The starting design is a 125-residue nanobody modelled against release factor glutamine methyltransferase, where its loops rest on a largely helical patch.

Target: MIYQPAEDSFLMSEILKEKLPKLLSKNPRLKFLEIGAGSGIHLETAEILGVKNIFSSDIDKKSVSYCNLLGFNCIQSDLFEKIPKQKFDLIIFNPPYLPEDSREPKNSRLATTGGKKGNEIILRFLQQAKNYLEQGGKIFLITSSLAEDVNFEKLGYNAKEVGCEKLFFERLCIWEITTF

Starting design: EVQLVESGGGLVQPGGSLRLSCAASGFTFSSYYMSWVRQAPGKGLEWIGRIGMHGRVAYNPSLKSLVTISRDNSKNTLYLQMNSLRAEDTATYYCARISYPFVFLPQIIDFIDYWGQGTTVTVSS

In silico complex, binder last:
Amino acid sequence: MIYQPAEDSFLMSEILKEKLPKLLSKNPRLKFLEIGAGSGIHLETAEILGVKNIFSSDIDKKSVSYCNLLGFNCIQSDLFEKIPKQKFDLIIFNPPYLPEDSREPKNSRLATTGGKKGNEIILRFLQQAKNYLEQGGKIFLITSSLAEDVNFEKLGYNAKEVGCEKLFFERLCIWEITTF
Amino acid sequence: EVQLVESGGGLVQPGGSLRLSCAASGFTFSSYYMSWVRQAPGKGLEWIGRIGMHGRVAYNPSLKSLVTISRDNSKNTLYLQMNSLRAEDTATYYCARISYPFVFLPQIIDFIDYWGQGTTVTVSS
């Protein structure tokens, strides 16, 4: 059973539709990586928009198997742990909030039960991602107002909020992130 | 008018091979995901595979080793190569256009908006 897309998935897809055509016009060989590919919806979006070099990972083996069934290159990895040493032009990360996780033990849930501030997965991601960005490379990252803010400058990043969606109990935002 | 016309069906011996073609017209073929679907006599529809605009294929796992789907966008043609055919592969084979590809693959048949007339493959001694 495929995970049904949520508001964060739609927000990322809209930003990709807005931004990828211009990025591809400047770099037709753009190397694209999704951390946490899930159902593969953003992999499909990237392919439809013309990205030729699509890489992906997920920590969940079922998600990896499904993305491979779709024909994408997807590996099992905790963030960048198993990602081959190479540089990417665009990295996207959408930490999932999955309704199905309510049926699993709470200690297996991503980020919502970790750390006192709720942003520890994102901080780990940003700490690792510098080693995987091409010069001039970008990150698109989704954040939730339910987690503590990220100090992008302290981590060595310029960050610009490029889209938001207001939901009943939270505000989801997507950030365009580059290194200094 | 959207048209999908399959060809290449016929009688083949067990263990044999067959290549089906689907000529597409009336739409921008290169902008659509396409699929092959089959229906054995007295059975339901069985999805074979889905091919993206640039040739990436997702196969039904039970058929993956037996079939190859390809497309030639310059000729508006979809292909199905079948090998090591068995009597249970006897079916009508349909070329299909997918209206919405962002769905769970076993449900993909529900998102086919145009079907060909089908071509019959009979595997028999």

Every structure and every effect on binding described here is computed, not measured. Residues are numbered sequentially along each chain, not by an antibody scheme.

In the binder's CDR2, Arg50 forms a salt bridge with target Glu44, while Arg56 pairs with target Glu44 and Glu47. Binder Tyr33, in CDR1, hydrogen-bonds to the same glutamates. Binder Met53 and Phe102 lie against target Ile48, and binder Ala58, Pro61, Phe104 and Leu105 together cover target Tyr66, Leu69 and Leu70.

The first mutant is Met53Phe, in CDR2, and the predicted outcome is a gain of affinity. The ring rests on target Ile48 as methionine did, and binder Pro101 now joins it there. Fuller burial of that hydrophobic side chain may be the benefit. The mutation is carried forward.

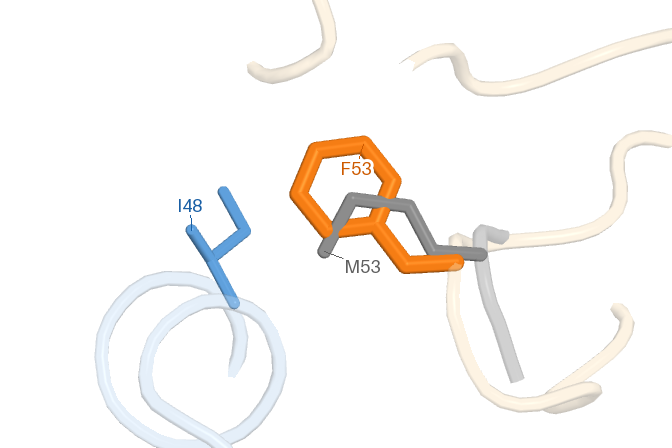
Met53Phe beside target Ile48, with the old side chain gray, the new one orange and the target blue. Here and below, any dashes link polar atoms that lie close in one sampled model; some don't hold up in repeat predictions, and the text doesn't count them.

After Phe53Leu, Phe102Gly and Phe104Pro, the binder is expected to bind more loosely. Leucine still reaches target Ile48, but in CDR3, glycine gives up the ring that covered target Ile41, Glu44, Thr45 and Ile48, and proline meets target Tyr3 instead of Tyr66. The uncovered helix is a plausible cause, though no mutation is isolated. The set is dropped.

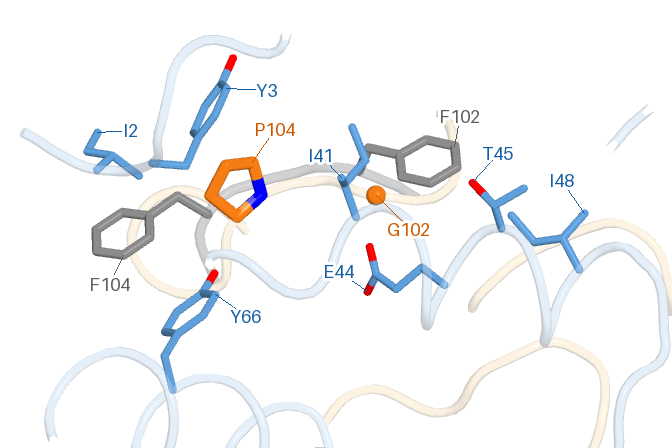
Phe102Gly and Phe104Pro with target Tyr3, Ile41, Glu44, Thr45, Ile48 and Tyr66.

Computed against the best design so far, Gly52Ser with Phe53Leu is positive for binding. Serine hydrogen-bonds to target Glu47 from a CDR2 position that had no steady contact, leucine stays on target Ile48, and binder Arg56 regains a salt bridge to target Glu44. A better organized polar network may explain the gain, but neither mutation can take sole credit. Both are kept.

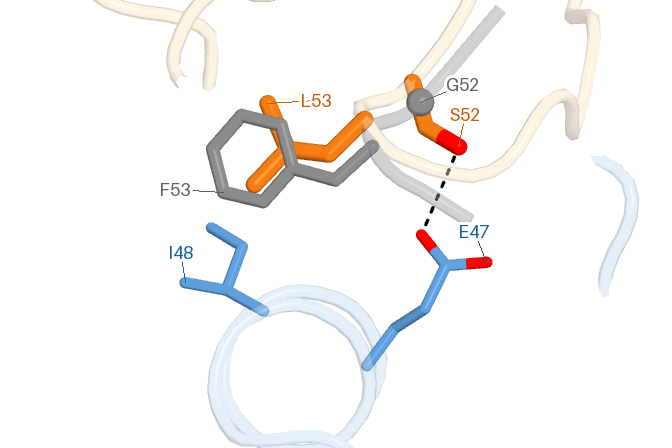
Gly52Ser and Phe53Leu next to target Glu47 and Ile48.

The Arg56Gly mutant's affinity is estimated to be far lower than that of the best design so far. Arginine paired with target Glu44 and Glu47, lay against Gly71 and Phe72, and hydrogen-bonded to the Leu70 backbone. With glycine the binder cannot be placed reliably, which suggests this side chain is an anchor. Arg56 stays.

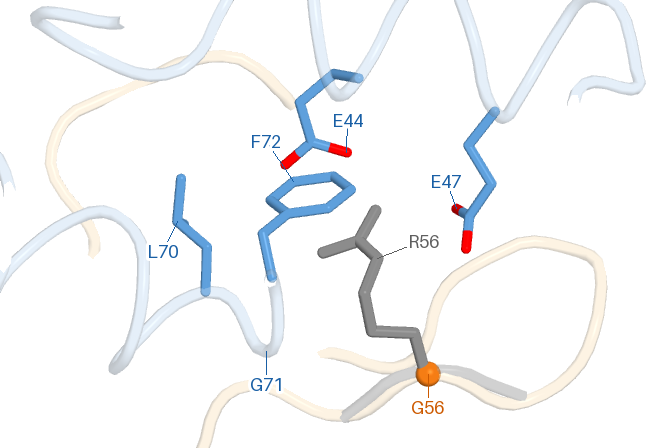
Arg56Gly laid onto the earlier pose, with target Glu44, Glu47, Leu70, Gly71 and Phe72.

For His54Gln, in CDR2, the prediction is a gain of affinity. Histidine simply leaned on target Glu47. Glutamine preserves that contact and adds hydrogen bonds to the target backbone at Glu47 and Val51, probably because its flexible amide reaches groups the ring could not. It is carried forward.

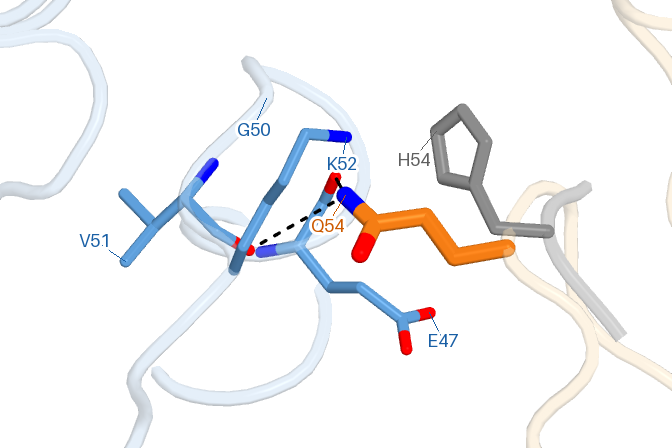
His54Gln with target Glu47, Gly50, Val51 and Lys52.

After Arg50Tyr, Arg56Tyr and Phe102Leu, the binder is predicted to bind much more loosely. No dependable complex emerges. The mutations remove the positive charges facing target Glu44 and Glu47 and shrink the cover over target Ile41 and Ile48. Either change could matter, and none of the mutations is kept.

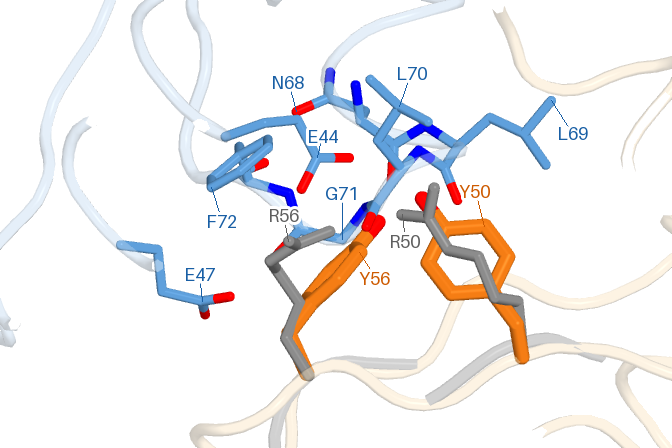
Arg50Tyr and Arg56Tyr laid onto the earlier pose, near target Glu44, Glu47 and Asn68 through Phe72.

Ser52Met computes as strongly negative for binding relative to the best design so far. Methionine touches target Glu44, Glu47 and Phe72, but serine's hydrogen bond disappears, and binder Arg50 and Arg56 lose their salt bridges to target Glu44. A bulky nonpolar group appears to disrupt this charged cluster, so serine remains.

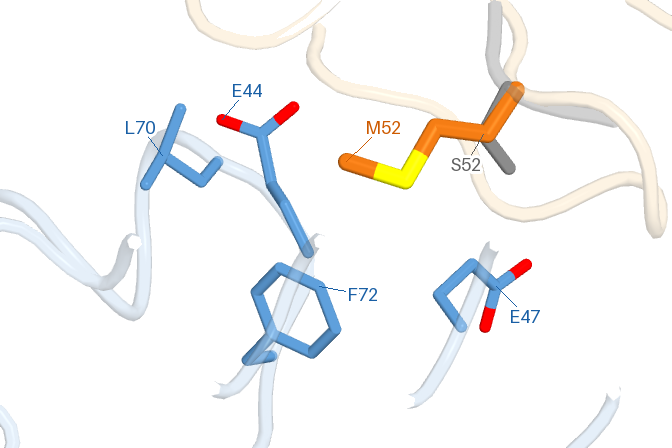
Ser52Met among target Glu44, Glu47, Leu70 and Phe72.

The estimated affinity of the Arg50Trp and Phe102Ser mutant is far below that of the best design so far. Its position on the target is uncertain. Tryptophan cannot replace the salt bridge to target Glu44, and serine offers little surface to target Ile41 and Ile48, so both may contribute. Both are discarded.

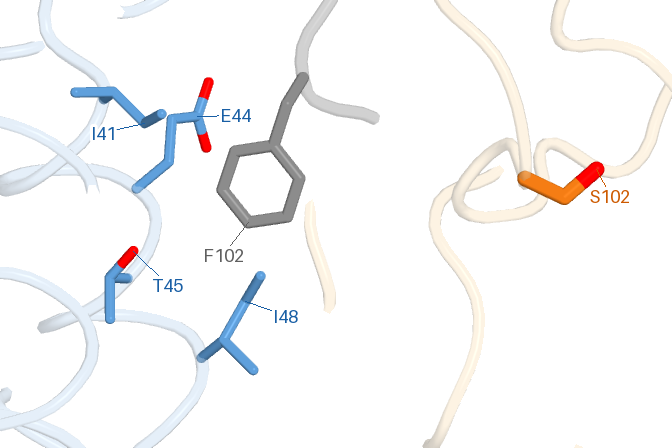
Phe102Ser laid onto the earlier pose, facing target Ile41, Glu44, Thr45 and Ile48.

For Arg56Tyr alone, the predicted outcome is a large loss of affinity. The binder finds no convincing placement. Bulk seems no substitute for arginine's charge and reach toward target Glu44 and Glu47, and the mutation is rejected.

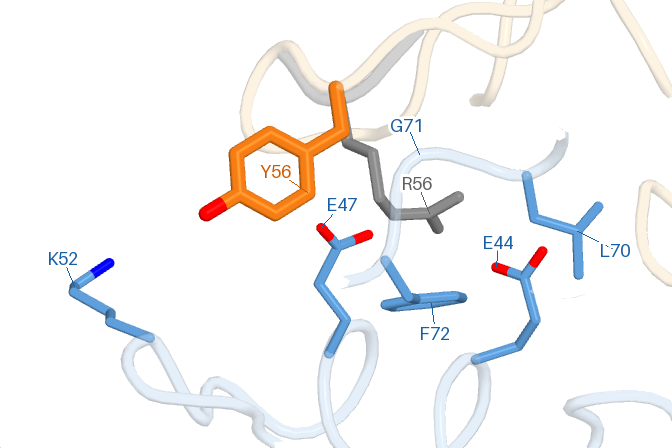
Arg56Tyr laid onto the earlier pose, with target Glu44, Glu47, Lys52 and Leu70 through Phe72.

After Arg56Tyr with Gln107Glu, the binder is expected to hold far more loosely. Binder Gln107, in CDR3, had no lasting contact with the target, and making it acidic does not restore a reliable complex. Losing the arginine is probably explanation enough. Neither mutation is retained.

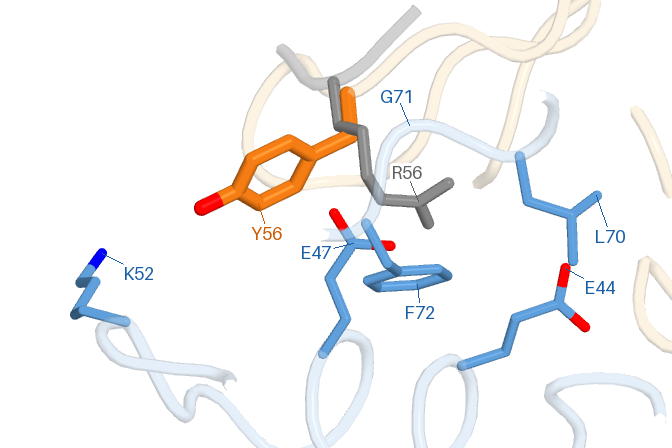
Arg56Tyr beside target Glu44, Glu47, Lys52 and Leu70 through Phe72.

Computed against the best design so far, the combination of Arg56Asn, Phe104Pro and Phe111Tyr is strongly negative for binding. Asparagine keeps the hydrogen bond to the target's Leu70 backbone but cannot form salt bridges, and binder Tyr33 lets go of target Glu44. In CDR3, proline only grazes target Tyr66, and position 111 has no steady contact before or after. The missing charge is the likeliest cause, and the set is dropped.

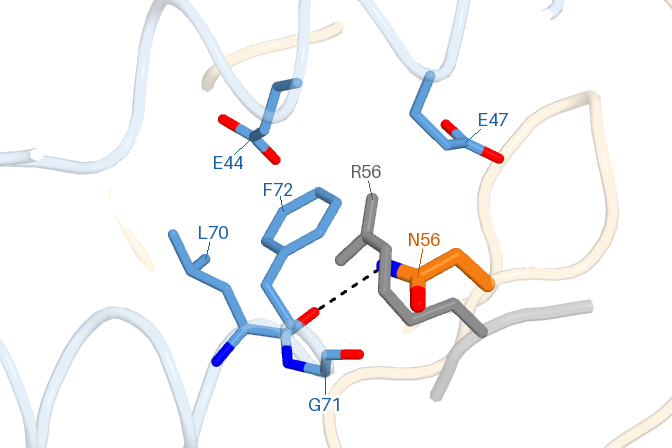
Arg56Asn with target Glu44, Glu47, Leu70, Gly71 and Phe72.

The Ala58Met mutant's affinity is estimated to be much lower than that of the best design so far. This CDR2 alanine sits on target Leu70. Methionine extends to target Leu69 as well, while binder Leu105 loses its contact there. Crowding is possible, but the contacts do not explain so large a drop. Alanine stays.

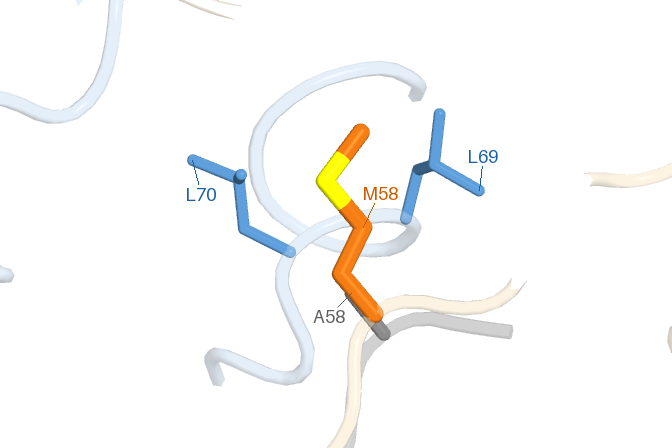
Ala58Met against target Leu69 and Leu70.

For Ser52Asn, the prediction is a large loss of affinity. Asparagine could in principle replace serine's hydrogen bond to target Glu47, yet no trustworthy arrangement results. Taken with the methionine mutant, this suggests the position has room only for a small side chain. Serine is retained.

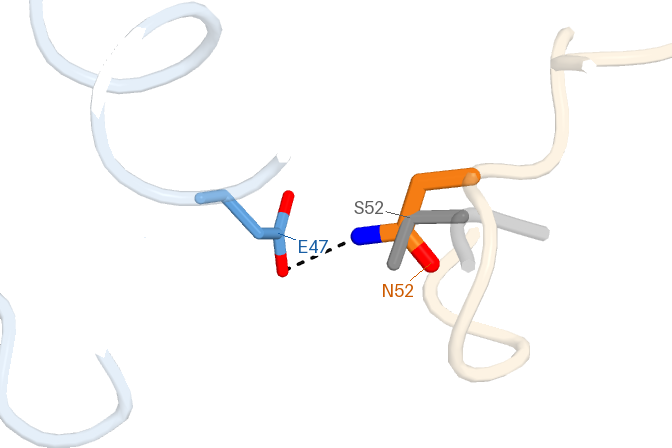
Ser52Asn beside target Glu47.

After Phe102Tyr, Phe104Pro and Phe111Tyr, the binder is predicted to bind tighter. Tyr102 preserves the ring's contacts with target Ile41, Glu44 and Ile48 and adds a hydrogen bond to target Thr45. Pro104 just brushes target Tyr66, and Tyr111 makes no stable contact. The new hydrogen bond is an attractive explanation, though not an isolated one. All three are carried forward, and the result further implicates Arg56Asn in the earlier mutant that shared two of them.

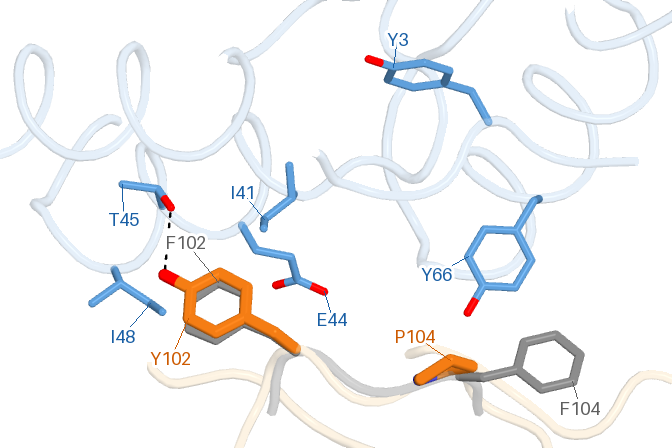
Phe102Tyr and Phe104Pro with target Tyr3, Ile41, Glu44, Thr45, Ile48 and Tyr66.

Tyr33Phe with Arg50Pro computes as strongly negative for binding against the best design so far. The pair removes a hydroxyl and a charge that both engaged target Glu44, and proline may also distort the binder's strand. With no reliable structure, these effects cannot be separated. Neither mutation is kept.

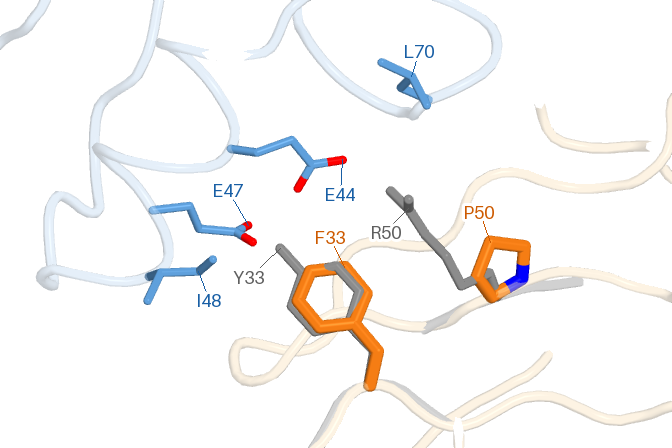
Tyr33Phe and Arg50Pro laid onto the earlier pose, with target Glu44, Glu47, Ile48 and Leu70.

With Arg56Ser and Tyr102Thr, affinity is estimated to fall far below that of the best design so far. The binding mode becomes uncertain, presumably because these short side chains can neither span the target's glutamates nor cover its Ile41 and Ile48. Both are set aside.

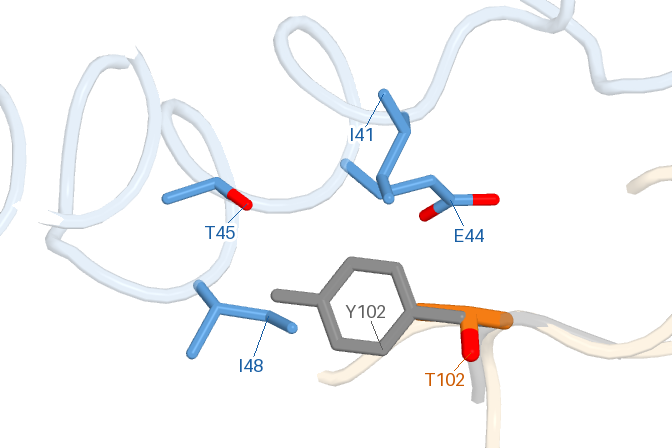
Tyr102Thr laid onto the earlier pose, facing target Ile41, Glu44, Thr45 and Ile48.

For Arg56Lys with Val57Ala, the predicted outcome is a large loss of affinity. Lysine still pairs with target Glu47 but misses target Glu44 and the Leu70 backbone, and binder Tyr102 loses its bond to target Thr45. Binder position 57 only skims the target either way. Charge alone seems insufficient without arginine's broad, forked tip, although the alanine may share the blame. The pair is not adopted.

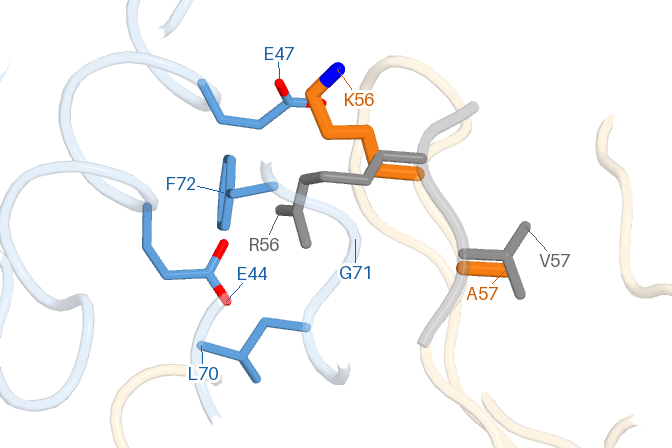
Arg56Lys and Val57Ala with target Glu44, Glu47, Leu70, Gly71 and Phe72.

The best design overall carries Gly52Ser, Met53Leu, His54Gln, Phe102Tyr, Phe104Pro and Phe111Tyr. Its interface is modelled with confidence, and its predicted binding is far better than that of the starting design.

Final design: EVQLVESGGGLVQPGGSLRLSCAASGFTFSSYYMSWVRQAPGKGLEWIGRISLQGRVAYNPSLKSLVTISRDNSKNTLYLQMNSLRAEDTATYYCARISYPYVPLPQIIDYIDYWGQGTTVTVSS

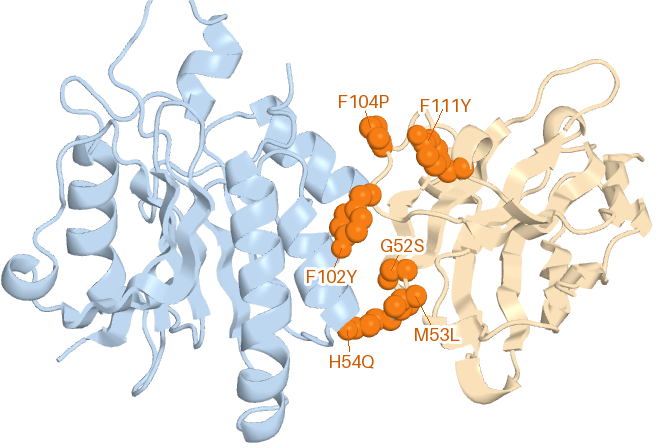
The whole final complex, with the target pale blue, the binder pale orange and side chains that differ from the start as orange spheres.

The predictions favor a binder that surrounds target Glu44 and Glu47 with positive charges and hydrogen-bond donors. Arginine at binder position 56 has the strongest support, since every mutant lacking it fares far worse. Binder Arg50 and Tyr33 belong to the same network, although they are changed only in combinations. Beside them, the favored binder residues are a small donor, serine, at 52 and a glutamine at 54 that reaches the target backbone.

Around this polar center, the predictions favor a hydrophobic side chain at binder position 53 over target Ile48, and an aromatic ring at 102, where tyrosine can also reach target Thr45. A small alanine at 58 suits target Leu70, with binder Leu105 covering the adjoining surface, while a ring at 104 appears dispensable. The changes to avoid are replacing Arg56, enlarging Ser52 or Ala58, and probably removing the ring at 102 or the other partners of target Glu44.